# Minibinder against an NFACT RNA-binding domain protein: residue swaps

The target has a single tryptophan, and it lies on a strand of the site this binder covers. A broad aromatic surface like that suits an aromatic partner, and the 69-residue minibinder offers it a tyrosine. The target is an NFACT RNA-binding domain-containing protein from a viral metagenome. All structures and effects on binding here were computed from a structure prediction model's view of the interface; none was measured.

Target sequence: MYTEKFNDKYTILVGRTQEQNQAIVSRTKKMNQNALWFHVGNGFSSPHGILYDNTKHTATKYDKDAIIRAAGLVKQFSKESIKSLHAITVEYIPIKYVETTDVPGLVHLKKTPNKIVI

Starting binder sequence: MIRNLTPRERRILLAIIRESRERGVPVYKALAEVAKRDAKTARRVKRALVALGLGEGIYFGPDENDDDF

Structure prediction before any mutation:
Amino acid sequence: MYTEKFNDKYTILVGRTQEQNQAIVSRTKKMNQNALWFHVGNGFSSPHGILYDNTKHTATKYDKDAIIRAAGLVKQFSKESIKSLHAITVEYIPIKYVETTDVPGLVHLKKTPNKIVI
Amino acid sequence: MIRNLTPRERRILLAIIRESRERGVPVYKALAEVAKRDAKTARRVKRALVALGLGEGIYFGPDENDDDF
Repeated sequence: MYTEKFNDKYTILVGRTQEQNQAIVSRTKKMNQNALWFHVGNGFSSPHGILYDNTKHTATKYDKDAIIRAAGLVKQFSKESIKSLHAITVEYIPIKYVETTDVPGLVHLKKTPNKIVI
Repeated sequence: MIRNLTPRERRILLAIIRESRERGVPVYKALAEVAKRDAKTARRVKRALVALGLGEGIYFGPDENDDDF
């Protein structure tokens, strides 16, 4: 599992296995429903990313540079065919709208995610 | 995307679509059942579902070629 502190305010998590992808989603939903969940869009498989304000778990507003960093890390840890693309869409949404399944790393979204091009 | 599927993968894709139409089973649930038996096939079928406009809101982790599997 990849972990990064960003600007002393944010924690970023990126899963490196299906079990880690499941664990970071399940654990984060219990801890902070306002955390942001990240994934490469357009039907590609990618690591799951998490971004949350580690100083205030009730925070719903996130700095754009933190969102950009988290999306970039999800792209960076993706397979070479995705990582090497000039620009890709990464999707993100509050984790309360992310539903896990009994298959590790397979999730379903309850709402349409936000998009950012990286 | 559909062009790249094996005959077995194509049969699975069509079965998921049929089960959704005939029984109202959500596509993500049917895909999860495939993934329990064969995660690689499930990822390939998911890509095909997305290409057909039937994969909205379904997300799966890295494929087998990305890392330590």

In the starting design, binder Tyr59 packed on target Trp37, His39, Glu91 and Leu109, and hydrogen-bonded to Glu91. Binder helices 2 and 3 and the loop after strand 1 covered the rest of the site. Each trial below was made on the running best, which changed only when a swap was predicted to bind better.

## Trial 1: Phe60→Met

Phe60, on binder strand 1, made a backbone hydrogen bond to target His39 and packed on Val103, Gly105 and Leu106. With Phe60→Met in place, the binder was predicted to bind the target about as before, and the starting design stayed the running best. Met60 kept His39 and Leu106 and gained backbone pairing with Ser46, but lost Val103 and Gly105. Both side chains are large and apolar, which may be why little changed.

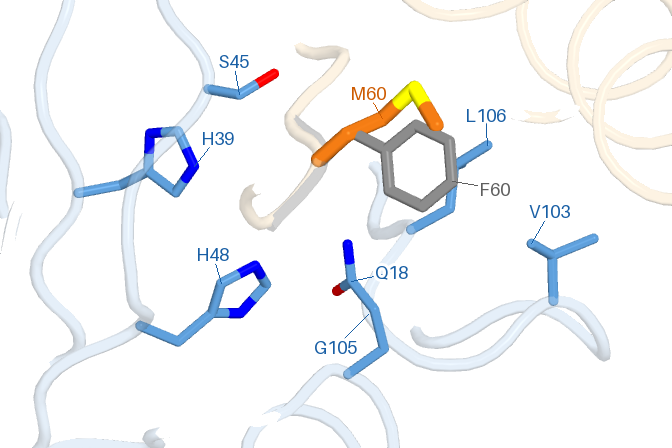
Close-up of Phe60→Met, with the old side chain in gray, the new one in orange and target residues including His39, Ser45 and Leu106 in blue. Here and below, any dashes link polar atoms that lie close in one sampled model; some don't hold up in repeat predictions, and the text doesn't count them.

## Trial 2: Leu31→Arg with Asp67→Pro

Leu31, on helix 2, had no steady target contact, and Asp67, in the C-terminal loop, only came near target Arg16. The double variant was predicted to be a far looser binder than the running best, so it was dropped. The model could not place either new residue with confidence. Losing a negative charge near Arg16 may have hurt, as may adding a positive one at position 31; the trial cannot separate them.

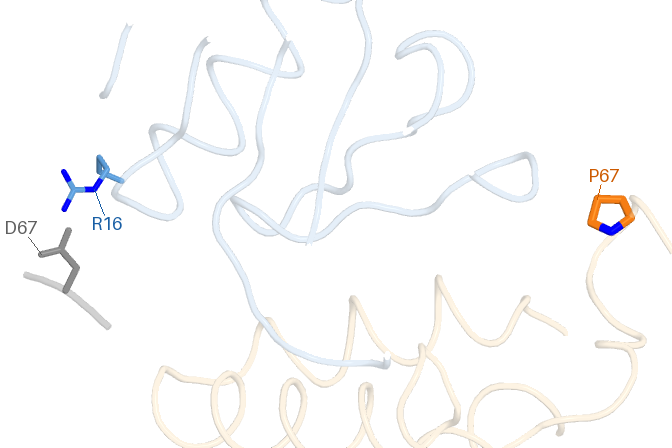
Close-up of Asp67→Pro near target Arg16, with the variant laid onto the earlier design's pose.

## Trial 3: Gly61→Met

Gly61, just after strand 1, made backbone hydrogen bonds with target Ser45 and Gly105. On this binder, Gly61→Met was predicted to bind the target more loosely, and the running best stood. Met61 had no reliable position against the target. Glycine has no side chain, so a likely cause is that methionine's bulk did not fit where the backbone ran close to the target.

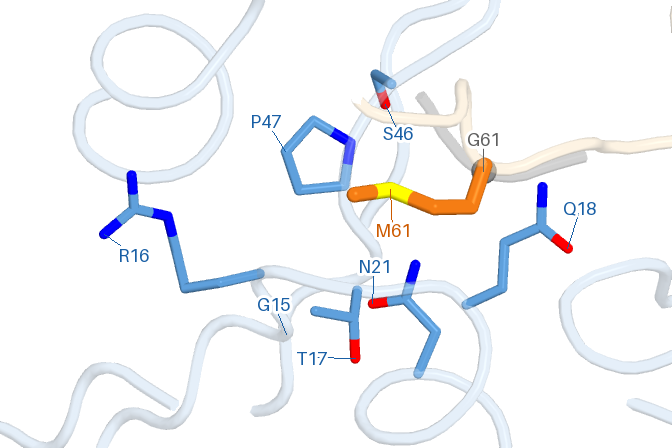
Close-up of Gly61→Met, with target residues including Arg16, Gln18, Asn21 and Ser46.

## Trial 4: Ile2→Ala

Ile2, near the binder's N-terminus, had no steady contact with the target. Introducing Ile2→Ala was predicted to leave binding about the same, and the running best was kept. Ala2 did not touch the target either, so the swap probably had little at the interface to disturb.

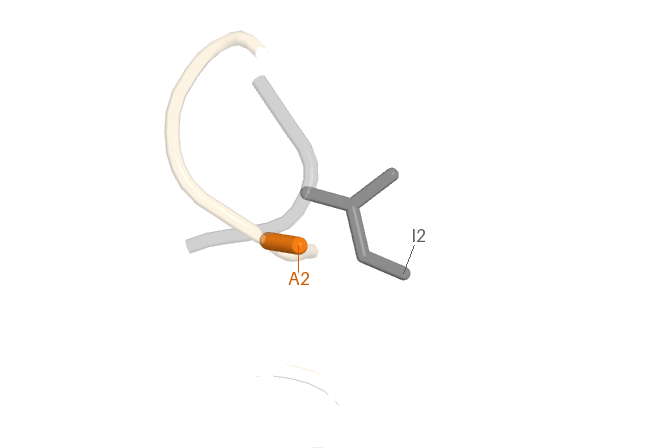
Close-up of Ile2→Ala, where no target residue is close enough to be drawn.

## Trial 5: Gly57→Ala

Gly57, in the loop before strand 1, paired backbone to backbone with target Leu109. The complex with Gly57→Ala was predicted to be looser than with the running best, which therefore stayed. Ala57 kept the Leu109 pairing. Elsewhere, Arg43 gained a hydrogen bond to Ser45, Ile58 packed on Leu106, and Phe60 exchanged Val103 and Gly105 for backbone pairing with Ser46. These contacts do not explain the loss.

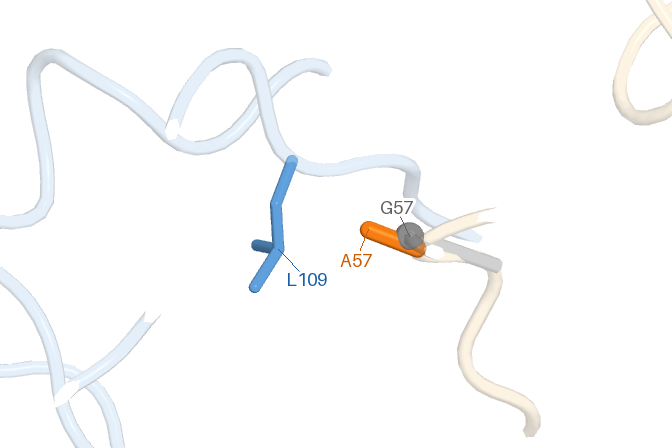
Close-up of Gly57→Ala beside target Leu109.

## Trial 6: Lys36→Leu

Lys36, in the loop between helices 2 and 3, formed a salt bridge with target Asp102 and packed on Val103. The model suggested that Lys36→Leu did not appreciably affect recognition of the target, so the running best was unchanged. Leu36 still packed on Val103 but gave up the salt bridge, while Tyr28 gained a hydrogen bond to Glu99. The charge at position 36 seems to have counted for little, or its loss was offset.

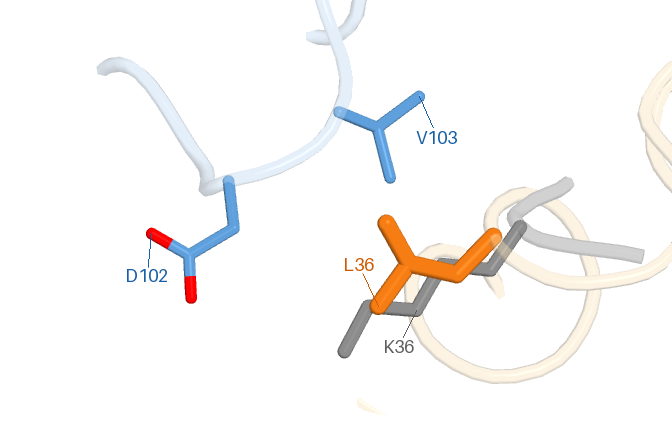
Close-up of Lys36→Leu, with target residues Asp102 and Val103.

## Trial 7: Tyr28→Ser

Tyr28, on helix 2, packed on target Thr101 and His108. With Tyr28→Ser, the binder was predicted to bind the target far less readily, and the running best was retained. Ser28 could not be placed with confidence. Serine is small and has no aromatic ring, so the likely loss was the broad surface that had covered Thr101 and His108.

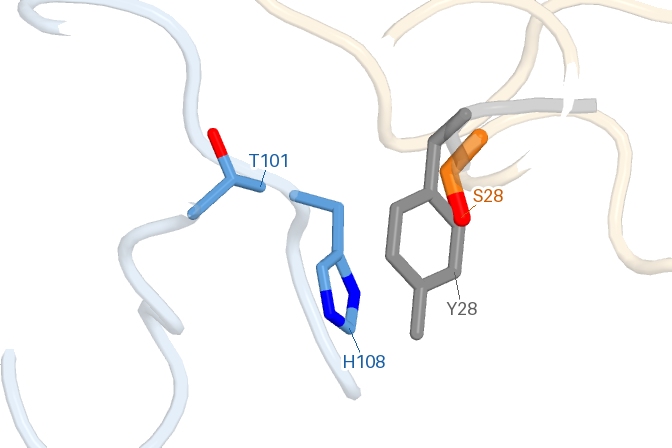
Close-up of Tyr28→Ser, with target residues Thr101 and His108.

## Trial 8: Leu31→Arg with Phe60→Tyr

Leu31 still had no steady target contact, while Phe60 bonded through its backbone to His39 and packed on Val103, Gly105 and Leu106. This pair was predicted to give a much looser binder than the running best and was not carried forward. Neither new residue had a dependable position. Leu31→Arg has now appeared in two pairs with the same result, which casts suspicion on the charge, but neither trial tested it alone.

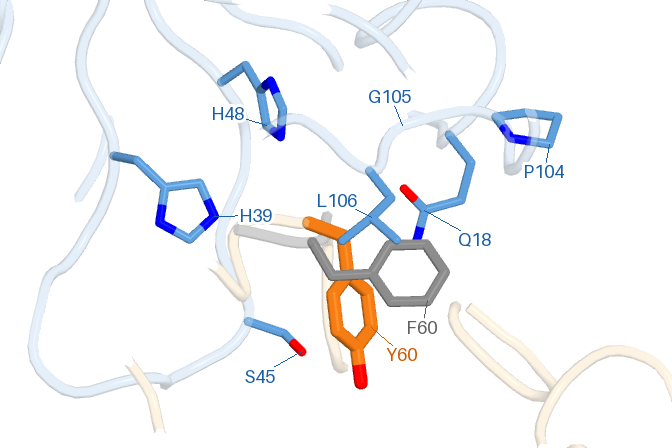
Close-up of Phe60→Tyr, with target residues including His39, Ser45, Pro104 and Leu106.

## Trial 9: Pro62→Asp

Pro62, in the loop after strand 1, made a backbone hydrogen bond to target Gln18 and packed on Ser46. On this binder, Pro62→Asp was predicted to bind the target far more tightly, and it became the running best. Asp62 bonded through its backbone to Asn21, paired with Ser46, and packed on Ser45, Ser46, Pro47 and Lys79. Nearby, Glu64 now paired with and packed on Arg16. A small polar side chain probably suits the two serines better than proline does.

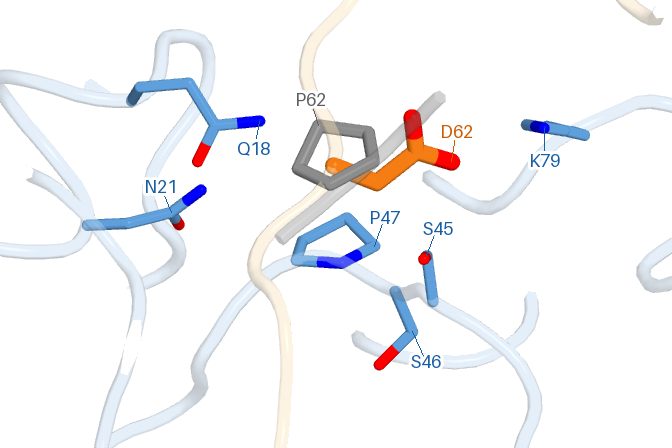
Close-up of Pro62→Asp, with target residues including Asn21, Ser45, Ser46 and Lys79.

## Trial 10: Ala32→Met with Arg47→Ile

Ala32, on helix 2, lay near target Asp102, Val103 and Leu106 with only slight contact; Arg47, on helix 3, packed on Phe44. Introducing both swaps was predicted to weaken binding, so the Asp62 design remained the running best. Met32 packed on Thr101 and Leu106, but Ile47 no longer covered Phe44, and Lys46 lost its hydrogen bond to the backbone of Gly43. Those losses may have outweighed the gain, though the two swaps were not separated.

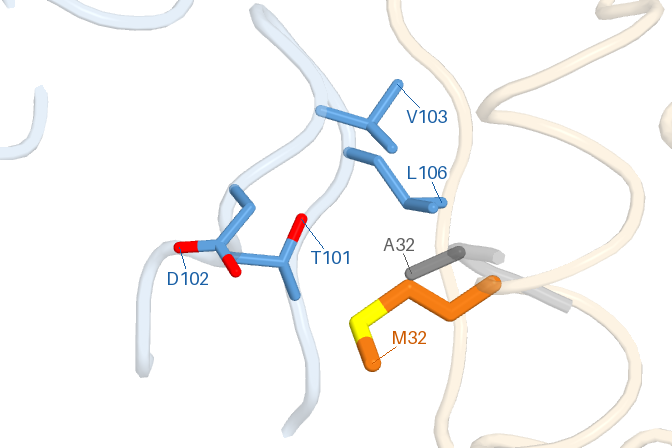
Close-up of Ala32→Met, with target residues Thr101, Asp102, Val103 and Leu106.

## Trial 11: Phe60→Met

This swap returned, now beside Asp62. Phe60 bonded through its backbone to target His39, paired with Ser46 and packed on Leu106. The complex with Phe60→Met was predicted to be tighter than with the running best, and it took over that place. Met60 kept all three contacts, and Gly61 gained a backbone hydrogen bond to His48. So small a change in contacts hardly explains the improvement.

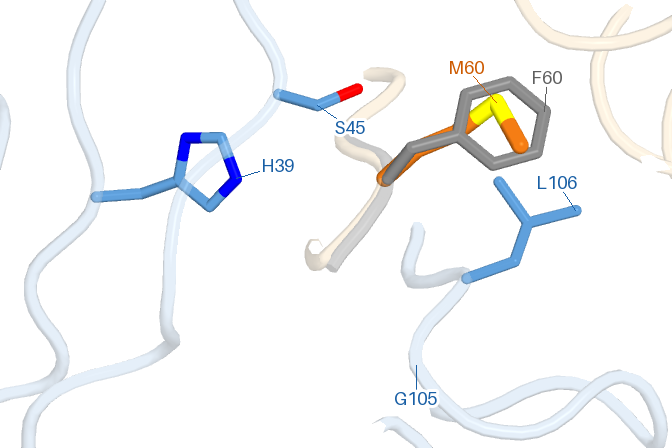
Close-up of Phe60→Met beside Asp62, with target residues His39, Ser45, Gly105 and Leu106.

## Trial 12: Ala35→Val with Lys36→Gly

Ala35, at the end of helix 2, packed on target Val103; Lys36 packed there too and held its salt bridge with Asp102. The model suggested that the pair enhanced recognition of the target, and this design became the running best. Val35 still packed on Val103, while Gly36 made only slight contact. Tyr28 gained a hydrogen bond to Glu99, Leu31 packed on Leu106, and Arg37 formed a salt bridge with Glu19. Valine's larger apolar surface may have helped, but the pair was never split.

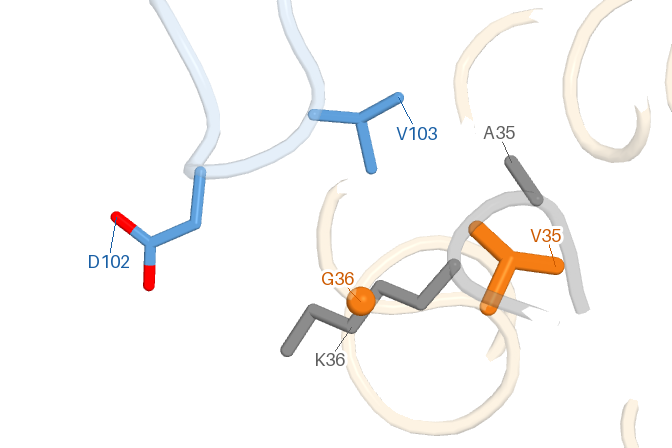
Close-up of Ala35→Val and Lys36→Gly, with target residues Asp102 and Val103.

## Trial 13: Gly36→His

Gly36 only skirted target Asp102 and Val103. With Gly36→His, the binder was predicted to bind the target about as before, leaving the running best in place. His36 made no steady contact. Arg37 lost its salt bridge with Glu19 and its packing on Pro104, while Ala32 now packed on Thr101. The prediction seems tolerant of what sits at position 36.

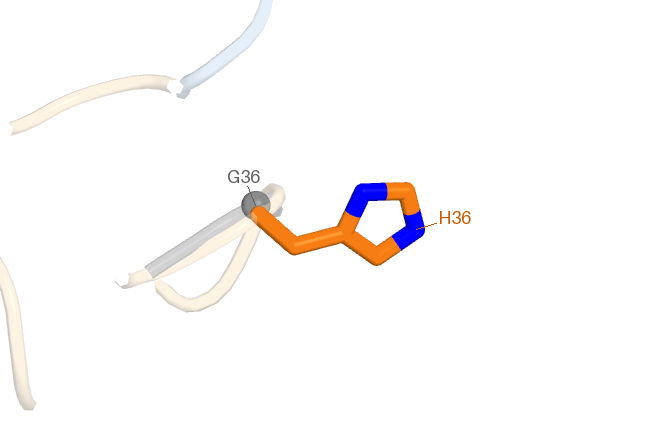
Close-up of Gly36→His, where no target residue is close enough to be drawn.

## Trial 14: Arg43→Thr

Arg43, on helix 3, packed on target Ser45. The variant was predicted to be roughly on par with the running best, which was kept. Thr43 only came near Gln18 and Ser45; Asp62 lost its packing on Ser45, and Asp63 began packing on Gln18. Neither the length nor the charge of arginine appears to be needed here.

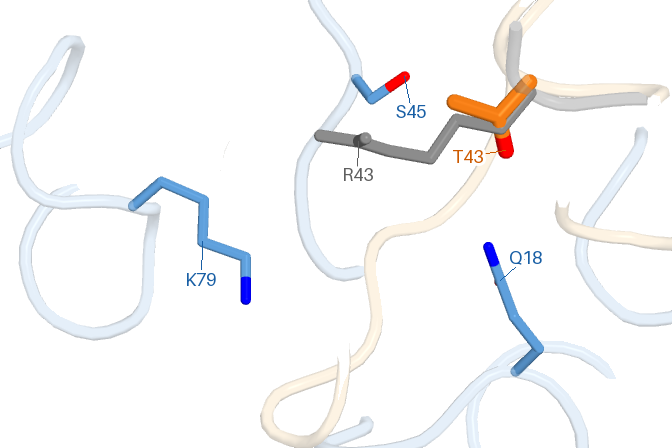
Close-up of Arg43→Thr, with target residues Gln18, Ser45 and Lys79.

## Trial 15: Ala42→Leu with Asp68→Gly

Ala42, on helix 3, sat near target Val103. Asp68, close to the C-terminus, packed on Lys79 and used its side chain to hydrogen-bond to both the side chain and the backbone of Ser81. On this binder, the pair was predicted to bind the target far more loosely, and the running best stood. Leu42 only came near Val103 and Leu106, and Gly68 near Lys79. Packing by Val35, Ala39 and Arg43 was also lost. Glycine has no side chain to replace aspartate's bonds, a likely part of the cost, but Leu42 may share the blame.

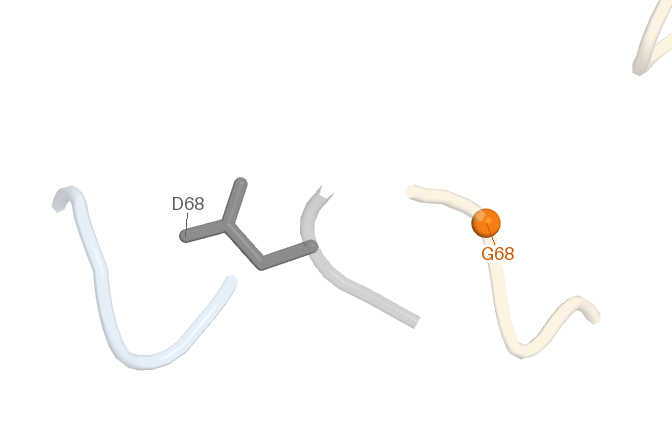
Close-up of Asp68→Gly, with the old binder laid onto the new pose and no target residue close enough to be drawn.

## Trial 16: Asp62→Ser

Asp62 bonded through its backbone to target Asn21, paired with Ser46, and packed on Ser45, Ser46, Pro47 and Lys79. Introducing Asp62→Ser was predicted to leave binding about the same, so Asp62 was kept. Ser62 held both backbone contacts and still packed on the two serines, but not on Pro47 or Lys79. Since serine is also small and polar, the negative charge is probably not essential.

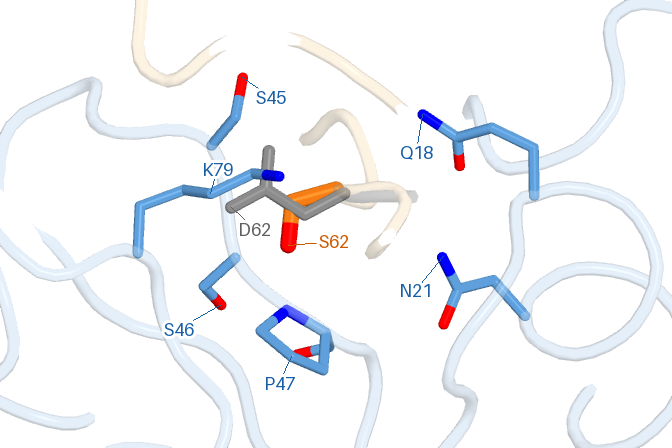
Close-up of Asp62→Ser, with target residues including Asn21, Ser45, Ser46 and Lys79.

## The final design

The overall best was the design from trial 12, carrying Ala35→Val, Lys36→Gly, Phe60→Met and Pro62→Asp. It was predicted to bind far more tightly than the starting design.

Final binder sequence: MIRNLTPRERRILLAIIRESRERGVPVYKALAEVVGRDAKTARRVKRALVALGLGEGIYMGDDENDDDF

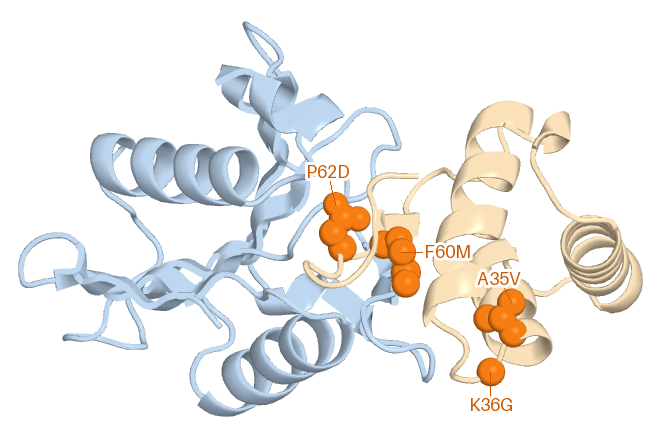
The whole final complex, with the target in pale blue, the binder in pale orange and the side chains that differ from the start as orange spheres.

## What this target wants from a binder

The predictions favor a small polar residue at binder position 62, beside target Ser45 and Ser46: aspartate and serine scored alike, and aspartate far outdid proline. Position 60 wants a large apolar side chain near Leu106. Methionine matched phenylalanine at first and surpassed it once Asp62 was present.

Position 28 favors an aromatic residue over Thr101 and His108, where serine fared far worse. Tyr59 spans Trp37, His39, Glu91 and Leu109 and looks central, but it was never varied. Glycine is the safer choice at positions 57 and 61.

Some lessons remain tentative because swaps came together. Valine at position 35 may suit Val103. Arginine at position 31 is best avoided, as is losing Asp68 near Lys79 and Ser81. Positions 36 and 43 tolerated quite different side chains, so they are reasonable places to adjust other properties of the binder.